Editing an antibody Fv against a RelE/ParE family toxin

The target was a bacterial RelE/ParE family toxin of a type II toxin-antitoxin system.

Target sequence: MSSYQFTPQAVEDLFEIWSYIAADDLDAADRVEEAIHTACGFLSDTPLAGRIREDLTALPLRFWIVQPYRNYWIAYHPEKKPLHVIRIIHAARNIPNILR

Starting heavy (HC) and light (LC) variable domains, each numbered sequentially: VH: EVQLQESGPSLVKPSQTLSLTCSVTGDSISGSFWSWIRKFPGNKLEYMGYIHRGTLDVYHPSLKSRISITRDTSKNQYYLQLNSVTTEDTATYYCARILRGYWGQGTSVTVSS VL: DIVLTQSPATLSVTPGDSVSLSCRASQSVGTSVHWYQQKSHESPRLLIKYASSPISGIPSRFSGSGSGTDFTLSINSVETEDFGMYFCQQFHSLLLTFGGGTKLEIK

Here is the predicted structure of the unmutated complex.
């Protein structure tokens, strides 16, 4: 099984991101998806690498900026094994409004 | 060039488990949206589900209790298991990277006593 | 479930005719619709992605249009190689669905 787990909303987030990019460039969509999964694998090994952002949410989440696609953020719960990925968010969106 | 090839039995008895393999070359199955689709007699296509990286699989609601899609990334293969088959499961089964439009050749499966 | 209704179920034509195939969705799917061709004994072939964008290598006689709930695949001057089944497919939701298909056959 995977070293990280997506919530149902994170699965929907990934699907929406992939589909948005793929309308113009299928290979770019795959590269962004791969970068997101690579970041999630890294976070499963290093769960404290992301930053706490109390300015964005009161929830006990950490945030990681996906490299090299810095417009995508991973919001995750660092204490679960497998690692729980809560949301995958485009940085232009209103992040406090998206998080519950 | 991406190629997908289905393999498995062509005849399965009712109540048994149908097990199929998709072998993929030219792309890695570590990505998402690797799927199984079937075509019934009469040309109706049904999306069965896909394997998702990160553990949340998406299955057709009518199959949810009987279907499993798994993968072995070291072999670059993914699998369909459909439990408790009936004659209504007779179809041509395809593996696909559906959102990119890559399909296997299809394998005909008959469920019969 | 998002239901896709294709019409007509069968379309009988002579090569050289121009035709339009309809796909209607039970709710808005934006432009998240693909069109497939499936000839006898072959796998489905993606023709049109995202309602209107042809796949590279697809003959120019194929075109797609529509958004929301009403989608059309047009074939200008049907050739003998075009006979077969045509399916629309939506990916607006994670539960992907197909239309019932239109059979394009020789008159």
């Amino acid at each position: 099984m995977s070293s990280y787990q997506f919530t149902p909303q994170a699965v929907e987030d990934l699907f929406e991101i992939w589909s948005y990019i793929a309308a113009d460039d299928l290979d770019a969509a795959d590269r962004v998806e791969e970068a997101i999964h690579t970041a999630c694998g890294f976070l499963s090994d290093t769960p404290l690498a992301g930053r706490i952002r109390e300015d964005l949410t009161a929830l006990p989440l950490r945030f990681w900026i996906v490299q090299p696609y810095r417009n995508y953020w991973i919001a995750y719960h660092p204490e679960k094994k497998p690692l729980h990925v809560i949301r995958i968010i485009h940085a232009a969106r209103n992040i406090p409004n998206i998080l519950r | 060039e991406v190629q997908l090839q289905e393999s498995g039995p062509s005849l399965v008895k009712p109540s048994q488990t149908l097990s199929l393999t998709c072998s993929v070359t030219g792309d890695s199955i570590s990505g998402s949206f690797w799927s199984w689709i079937r075509k019934f007699p009469g040309n109706k296509l049904e999306y069965m589900g896909y394997i998702h990286r990160g553990t949340l699989d998406v299955y057709h609601p009518s199959l949810k209790s009987r279907i499993s899609i798994t993968r072995d990334t070291s072999k670059n293969q993914y699998y369909l298991q459909l439990n408790s088959v009936t004659t209504e499961d007779t179809a041509t089964y395809y593996c696909a990277r559906i959102l990119r439009g890559y399909w296997g050749q299809g394998t005909s499966v008959t469920v019969s006593s | 479930d998002i239901v896709l209704t294709q019409s007509p179920a069968t379309l009988s034509v002579t090569p050289g005719d121009s035709v339009s195939l309809s796909c209607r969705a039970s709710q808005s799917v934006g432009t998240s619709v693909h069109w497939y061709q499936q000839k006898s004994h072959e796998s489905p072939r993606l023709l049109i992605k995202y309602a209107s964008s042809p796949i590279s290598g697809i003959p120019s006689r194929f075109s797609g249009s529509g958004s929301g709930t009403d989608f059309t695949l047009s074939i200008n001057s049907v050739e003998t190689e075009d006979f077969g089944m045509y399916f629309c497919q939506q990916f607006h939701s994670l539960l992907l669905t197909f239309g019932g298909g239109t059979k394009l056959e020789i008159k």

Nothing here rests on measurement, as every structure and outcome was predicted.

The first round tested HC L99V in CDR-H3, where the leucine lay against target F15 and W18. The calculation had no real preference, and the starting design remained the running best. Valine kept both contacts and added target S19, while HC R100 lost its salt bridges to target D27 and D30, LC Y50 left target A22, and HC D27 came near the like-charged target D30. Either aliphatic side chain seemed able to cover the aromatic pair.

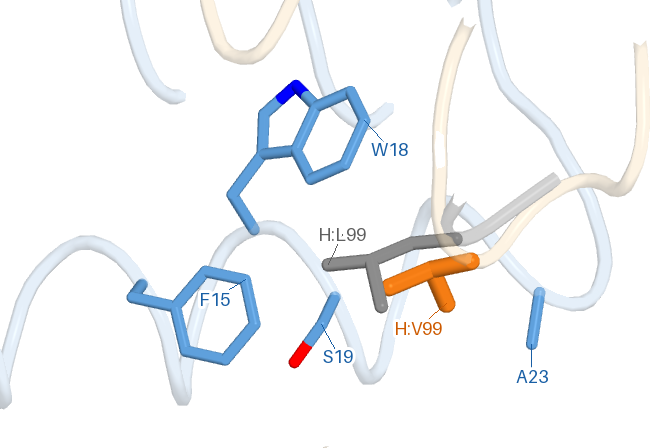
HC L99V by target F15, W18, S19 and A23, with the old binder laid onto the new pose, the old side chain gray, the new one orange and the target blue. Each close-up shows one of several predicted models, with close polar atoms joined by dashes; the description keeps to bonds found in a majority of the models.

Round 2 combined HC F33L in CDR-H1 with HC R53N in CDR-H2. The phenylalanine had rested on target F15 and W18, and the arginine on target H37. The pair was disfavored by the calculation and dropped. No reliable pose emerged, and although both edits shortened a contacting side chain, their effects could not be separated.

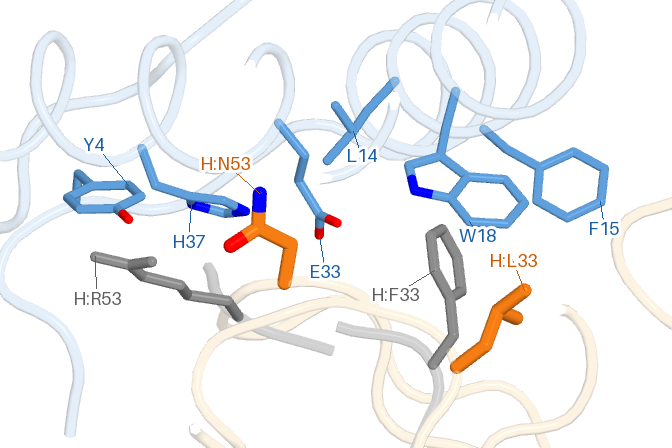
HC F33L and HC R53N laid onto the earlier pose, with target Y4, L14, F15, W18, E33 and H37.

In round 3, HC F33V alone replaced the ring that met target F15 and W18. This too was disfavored. The complex again could not be modelled with confidence, which suggested that a smaller aliphatic residue cannot replace a broad aromatic face against these two rings.

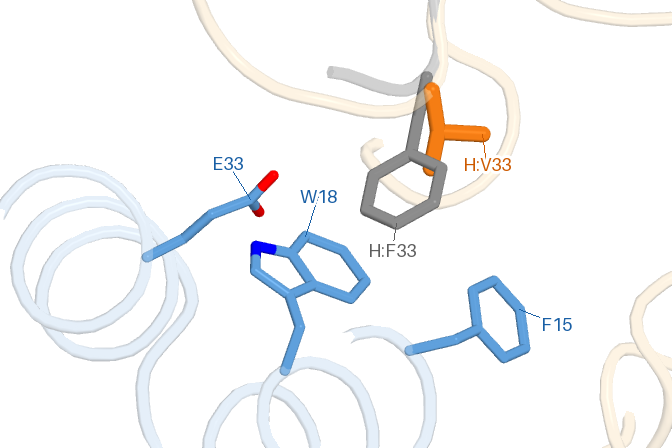
HC F33V with target F15, W18 and E33.

Round 4 paired HC G54Y in CDR-H2 with LC L94W in CDR-L3. The glycine had grazed target S2, Y4 and Q5, while the leucine contacted target V11, E12 and F15. The calculation rated the variant about level with the running best, which stood. The tyrosine reached target S2 and H37, and the tryptophan lay against and hydrogen-bonded to target E12 but left V11 and F15. HC H52 gained target L14, and LC L96 gained target F15, so gains and losses may have cancelled.

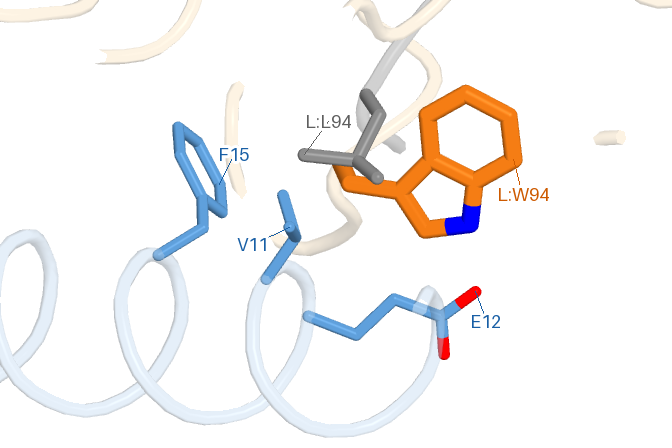
LC L94W with target V11, E12 and F15.

HC T55G, in round 5, removed a CDR-H2 side chain that touched target S2. It was neither favored nor disfavored and was not kept. Glycine made no lasting contact, implying that this touch near the target's N-terminus was worth little.

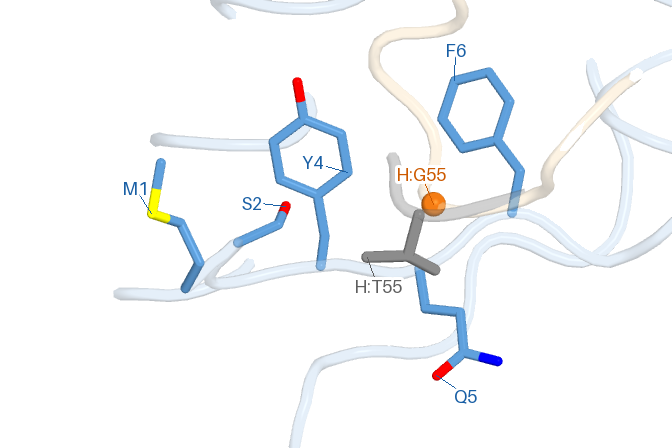
HC T55G with target M1, S2, Y4, Q5 and F6.

Round 6 reversed a framework charge with LC K49E, where the lysine had brushed target A22, A23 and L26. The calculation disfavored it, and the starting design stayed. The variant had no dependable pose. Repulsion from target D27 and D30, just along the helix, was a plausible but unconfirmed cause.

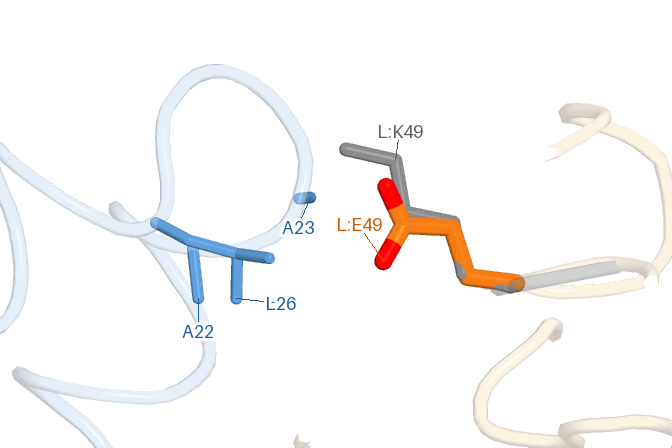
LC K49E laid onto the earlier pose, with target A22, A23 and L26.

Round 7 brought together LC S32Y in CDR-L1 and LC F91N in CDR-L3. The serine had no consistent contact, and the phenylalanine sat against target F15. Favored by the calculation, the pair entered the running best. The tyrosine lightly touched target S19 and Y20, and the asparagine hydrogen-bonded to S19. LC L96 picked up target F15 as HC L99 let go of it. The gain may have come from engaging the small polar S19 while F15 stayed covered, but neither edit could be credited alone.

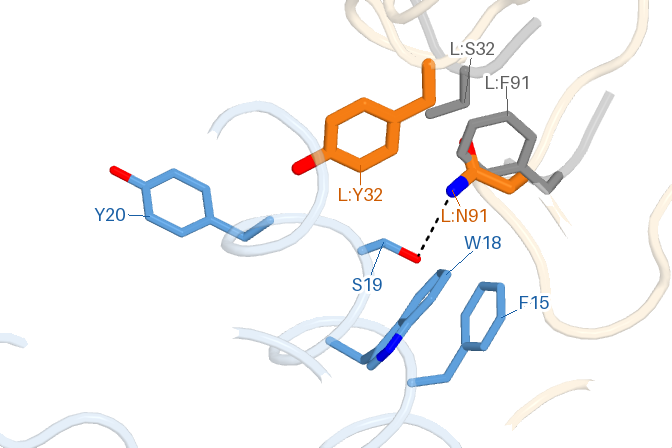
LC F91N and LC S32Y with target F15, W18, S19 and Y20.

Round 8 made two CDR-H2 edits, HC Y50E and HC R53Y. The tyrosine had only skimmed target F15, whereas the arginine lay on target H37 and by now formed a salt bridge with target E34. The calculation strongly disfavored the combination, and it was discarded. No trustworthy pose was found. Losing the salt bridge, placing a carboxylate beside a hydrophobic ring, or both could have been responsible.

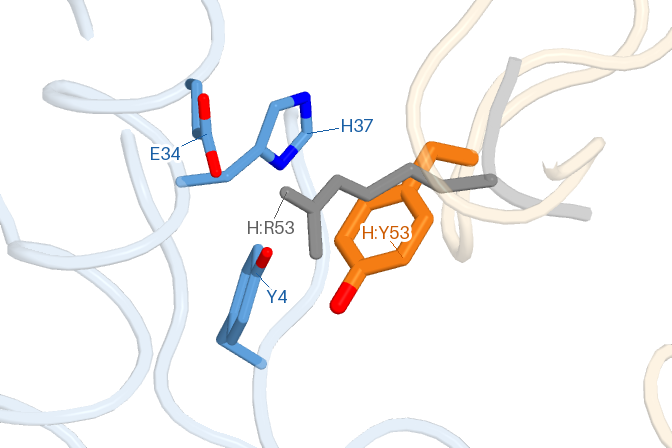
HC R53Y with target Y4, E34 and H37.

In round 9, LC H92K changed a CDR-L3 residue in marginal contact with target F15. This edit was favored and carried forward. Lysine touched F15 just as faintly, so the contacts did not explain the gain, though added positive charge might suit this acidic face of the target.

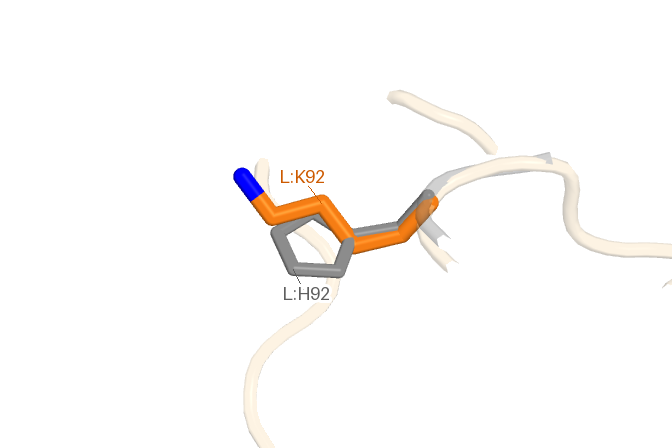
LC H92K, with no target residue close enough to be drawn.

Round 10 tested HC I98L at a CDR-H3 position that had made no stable contact with the target. The calculation strongly favored it, and it joined the running best. Leucine settled against target W18, while HC R100 gave up a hydrogen bond to the backbone of target L26. Moving the side-chain branch one carbon outward probably let the same hydrophobic bulk reach the indole ring.

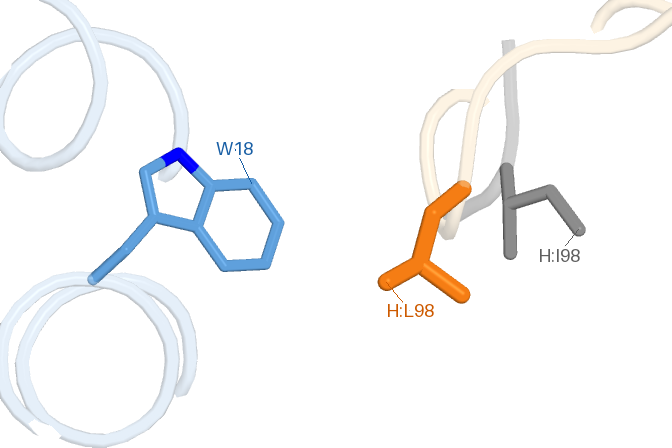
HC I98L with target W18.

LC N91T followed in round 11, replacing the asparagine whose backbone hydrogen-bonded to target S19. It was heavily disfavored, and asparagine stayed. Threonine only grazed target F15 and S19, and the hydrogen bond was gone. New contacts from HC H52 to target E33 and from HC L56 to target F6 did not compensate. Because the lost bond came from the backbone, a branch at the β-carbon may have acted by shifting the loop.

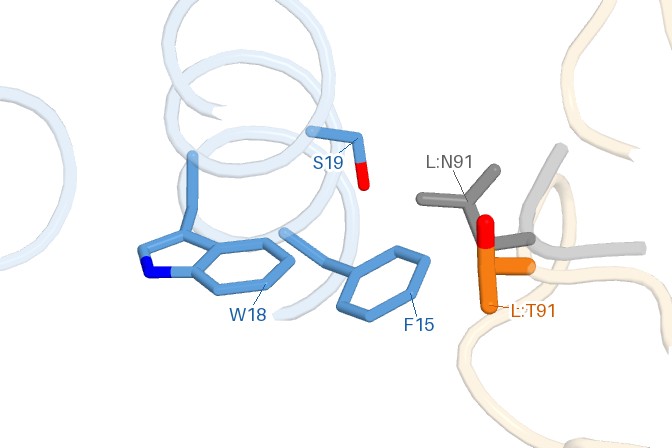
LC N91T with target F15, W18 and S19.

Round 12 introduced LC L94D, where leucine spanned target V11, E12 and F15. The calculation disfavored it by a wide margin, leaving the running best unchanged. Aspartate still touched F15 but lost V11 and sat close to the negative charge of E12. Repulsion and lost hydrophobic cover likely outweighed the new contacts of HC Y50 and HC L98 with target F15 and of HC T55 with target S2.

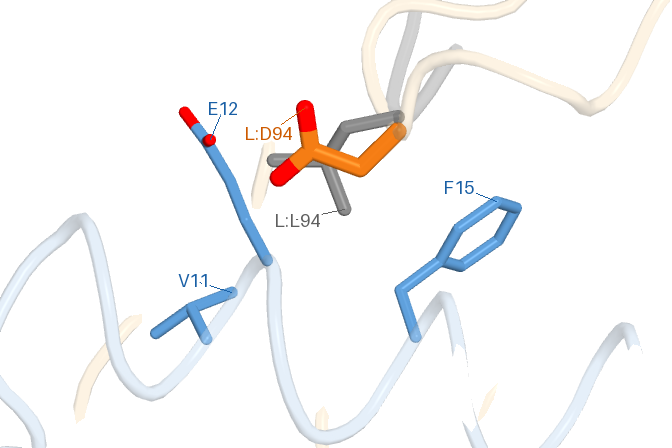
LC L94D with target V11, E12 and F15.

Round 13 tried LC L94I against the same three target residues. The calculation was indifferent, so leucine was retained. Isoleucine kept target E12 and F15 but not V11, and HC H52 gained F15. Taken with the tryptophan and aspartate variants, this suggested that the site accepted hydrophobic residues of several shapes but not an acid.

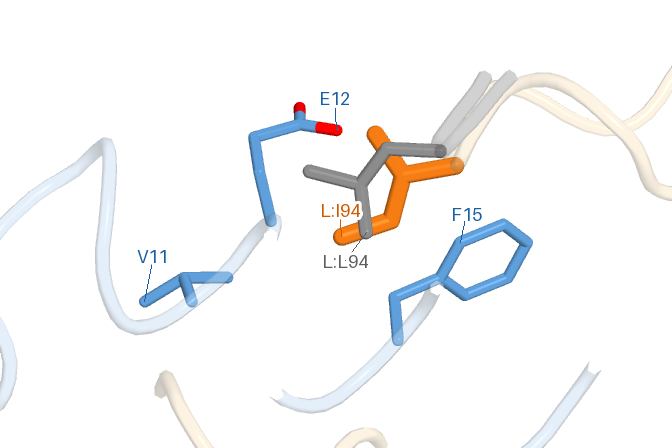
LC L94I with target V11, E12 and F15.

In round 14, LC I55V trimmed a CDR-L2 residue with no persistent target contact. It made no appreciable difference to the calculation and was not adopted. Valine also stayed clear of the target, as might be expected of a conservative edit outside the interface.

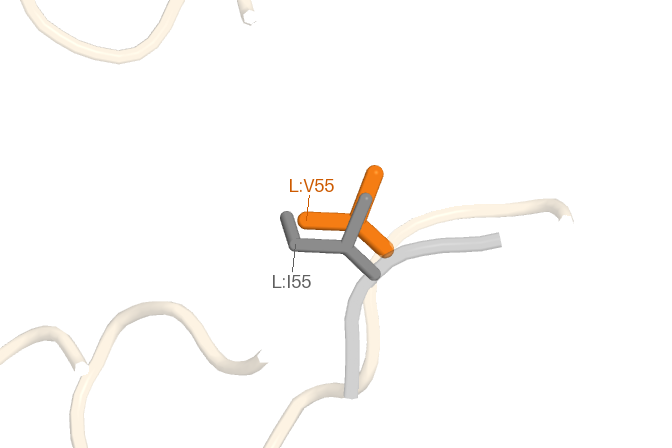
LC I55V, with no target residue near enough to be shown.

Round 15 combined LC N91I and LC L96H in CDR-L3, where the asparagine made its backbone hydrogen bond to target S19 and the leucine lay on target F15. The pair was strongly disfavored and set aside. Both new residues contacted F15, but the bond to S19 disappeared. This echoed the result with threonine, also β-branched, although the more polar histidine may have shared the blame.

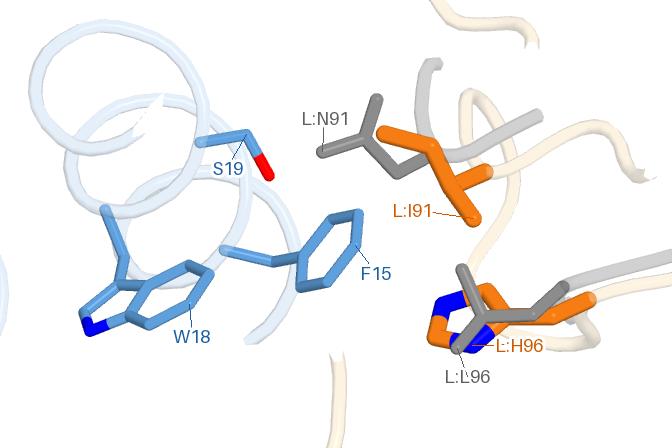
LC N91I and LC L96H with target F15, W18 and S19.

Round 16 tested HC R97S, replacing the CDR-H3 arginine that formed a salt bridge with target D30. The edit was disfavored by the calculation, and arginine remained. Serine had no regular target contact, and the loss spread: HC S32 parted from target E33, HC H52 from target L14, and HC R53 from target E34. HC H52 moved to target E33 and HC R100 regained its bond to the target L26 backbone, but these were evidently not enough. The arginine probably helped to position the heavy chain along the acidic helix.

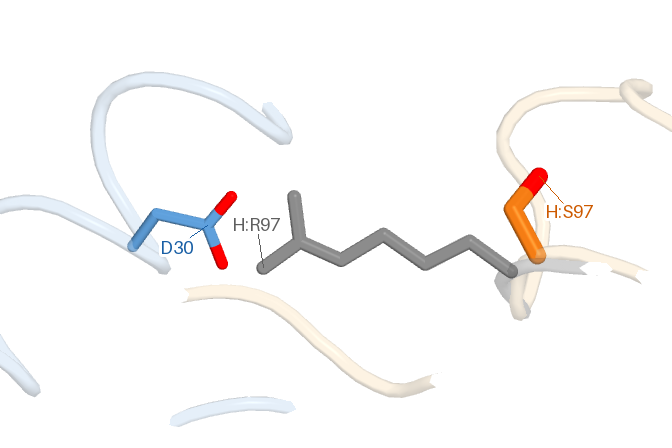
HC R97S with target D30.

The best design overall came from round 10 and carried LC S32Y, LC F91N, LC H92K and HC I98L. The calculation strongly favored it over the start, and its interface was predicted with confidence.

Final sequences: VH: EVQLQESGPSLVKPSQTLSLTCSVTGDSISGSFWSWIRKFPGNKLEYMGYIHRGTLDVYHPSLKSRISITRDTSKNQYYLQLNSVTTEDTATYYCARLLRGYWGQGTSVTVSS VL: DIVLTQSPATLSVTPGDSVSLSCRASQSVGTYVHWYQQKSHESPRLLIKYASSPISGIPSRFSGSGSGTDFTLSINSVETEDFGMYFCQQNKSLLLTFGGGTKLEIK

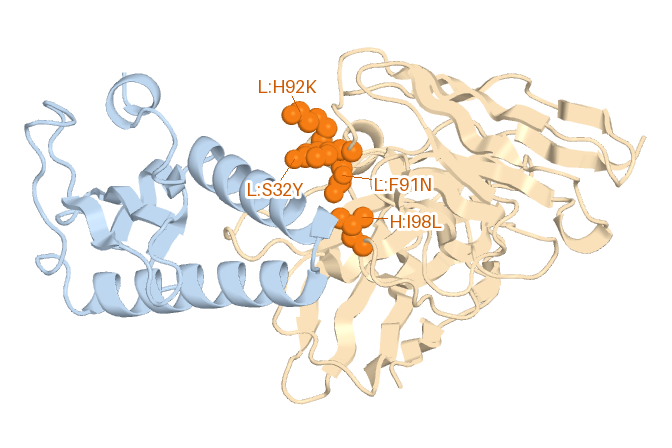
The final complex, with the target pale blue, the binder pale orange and side chains that differ from the start as orange spheres.

The predictions favored a binder that covers the target's exposed F15 and W18 with hydrophobic side chains. That meant an aromatic ring at HC 33, leucine rather than isoleucine at HC 98, and aliphatic residues at HC 99 and LC 96, with an uncharged, hydrophobic residue at LC 94 over target V11, E12 and F15. The acidic stretch of the target was matched by arginines: HC R97 at D30, HC R100 at D27 and D30, and HC R53 at E34, with HC S32 hydrogen-bonding to E33. Only HC R97 among these was edited alone. Around target S19, the preferred arrangement had hydrogen bonds from LC N91 and LC Y50, with LC Y32 alongside, and lysine was favored at LC 92 for reasons that remained unclear.

The calculations argued against acids at LC 49 and LC 94, smaller aliphatic residues at HC 33, β-branched residues at LC 91, and removal of the arginine at HC 97. Trimming the peripheral HC T55 or LC I55 was predicted to change little.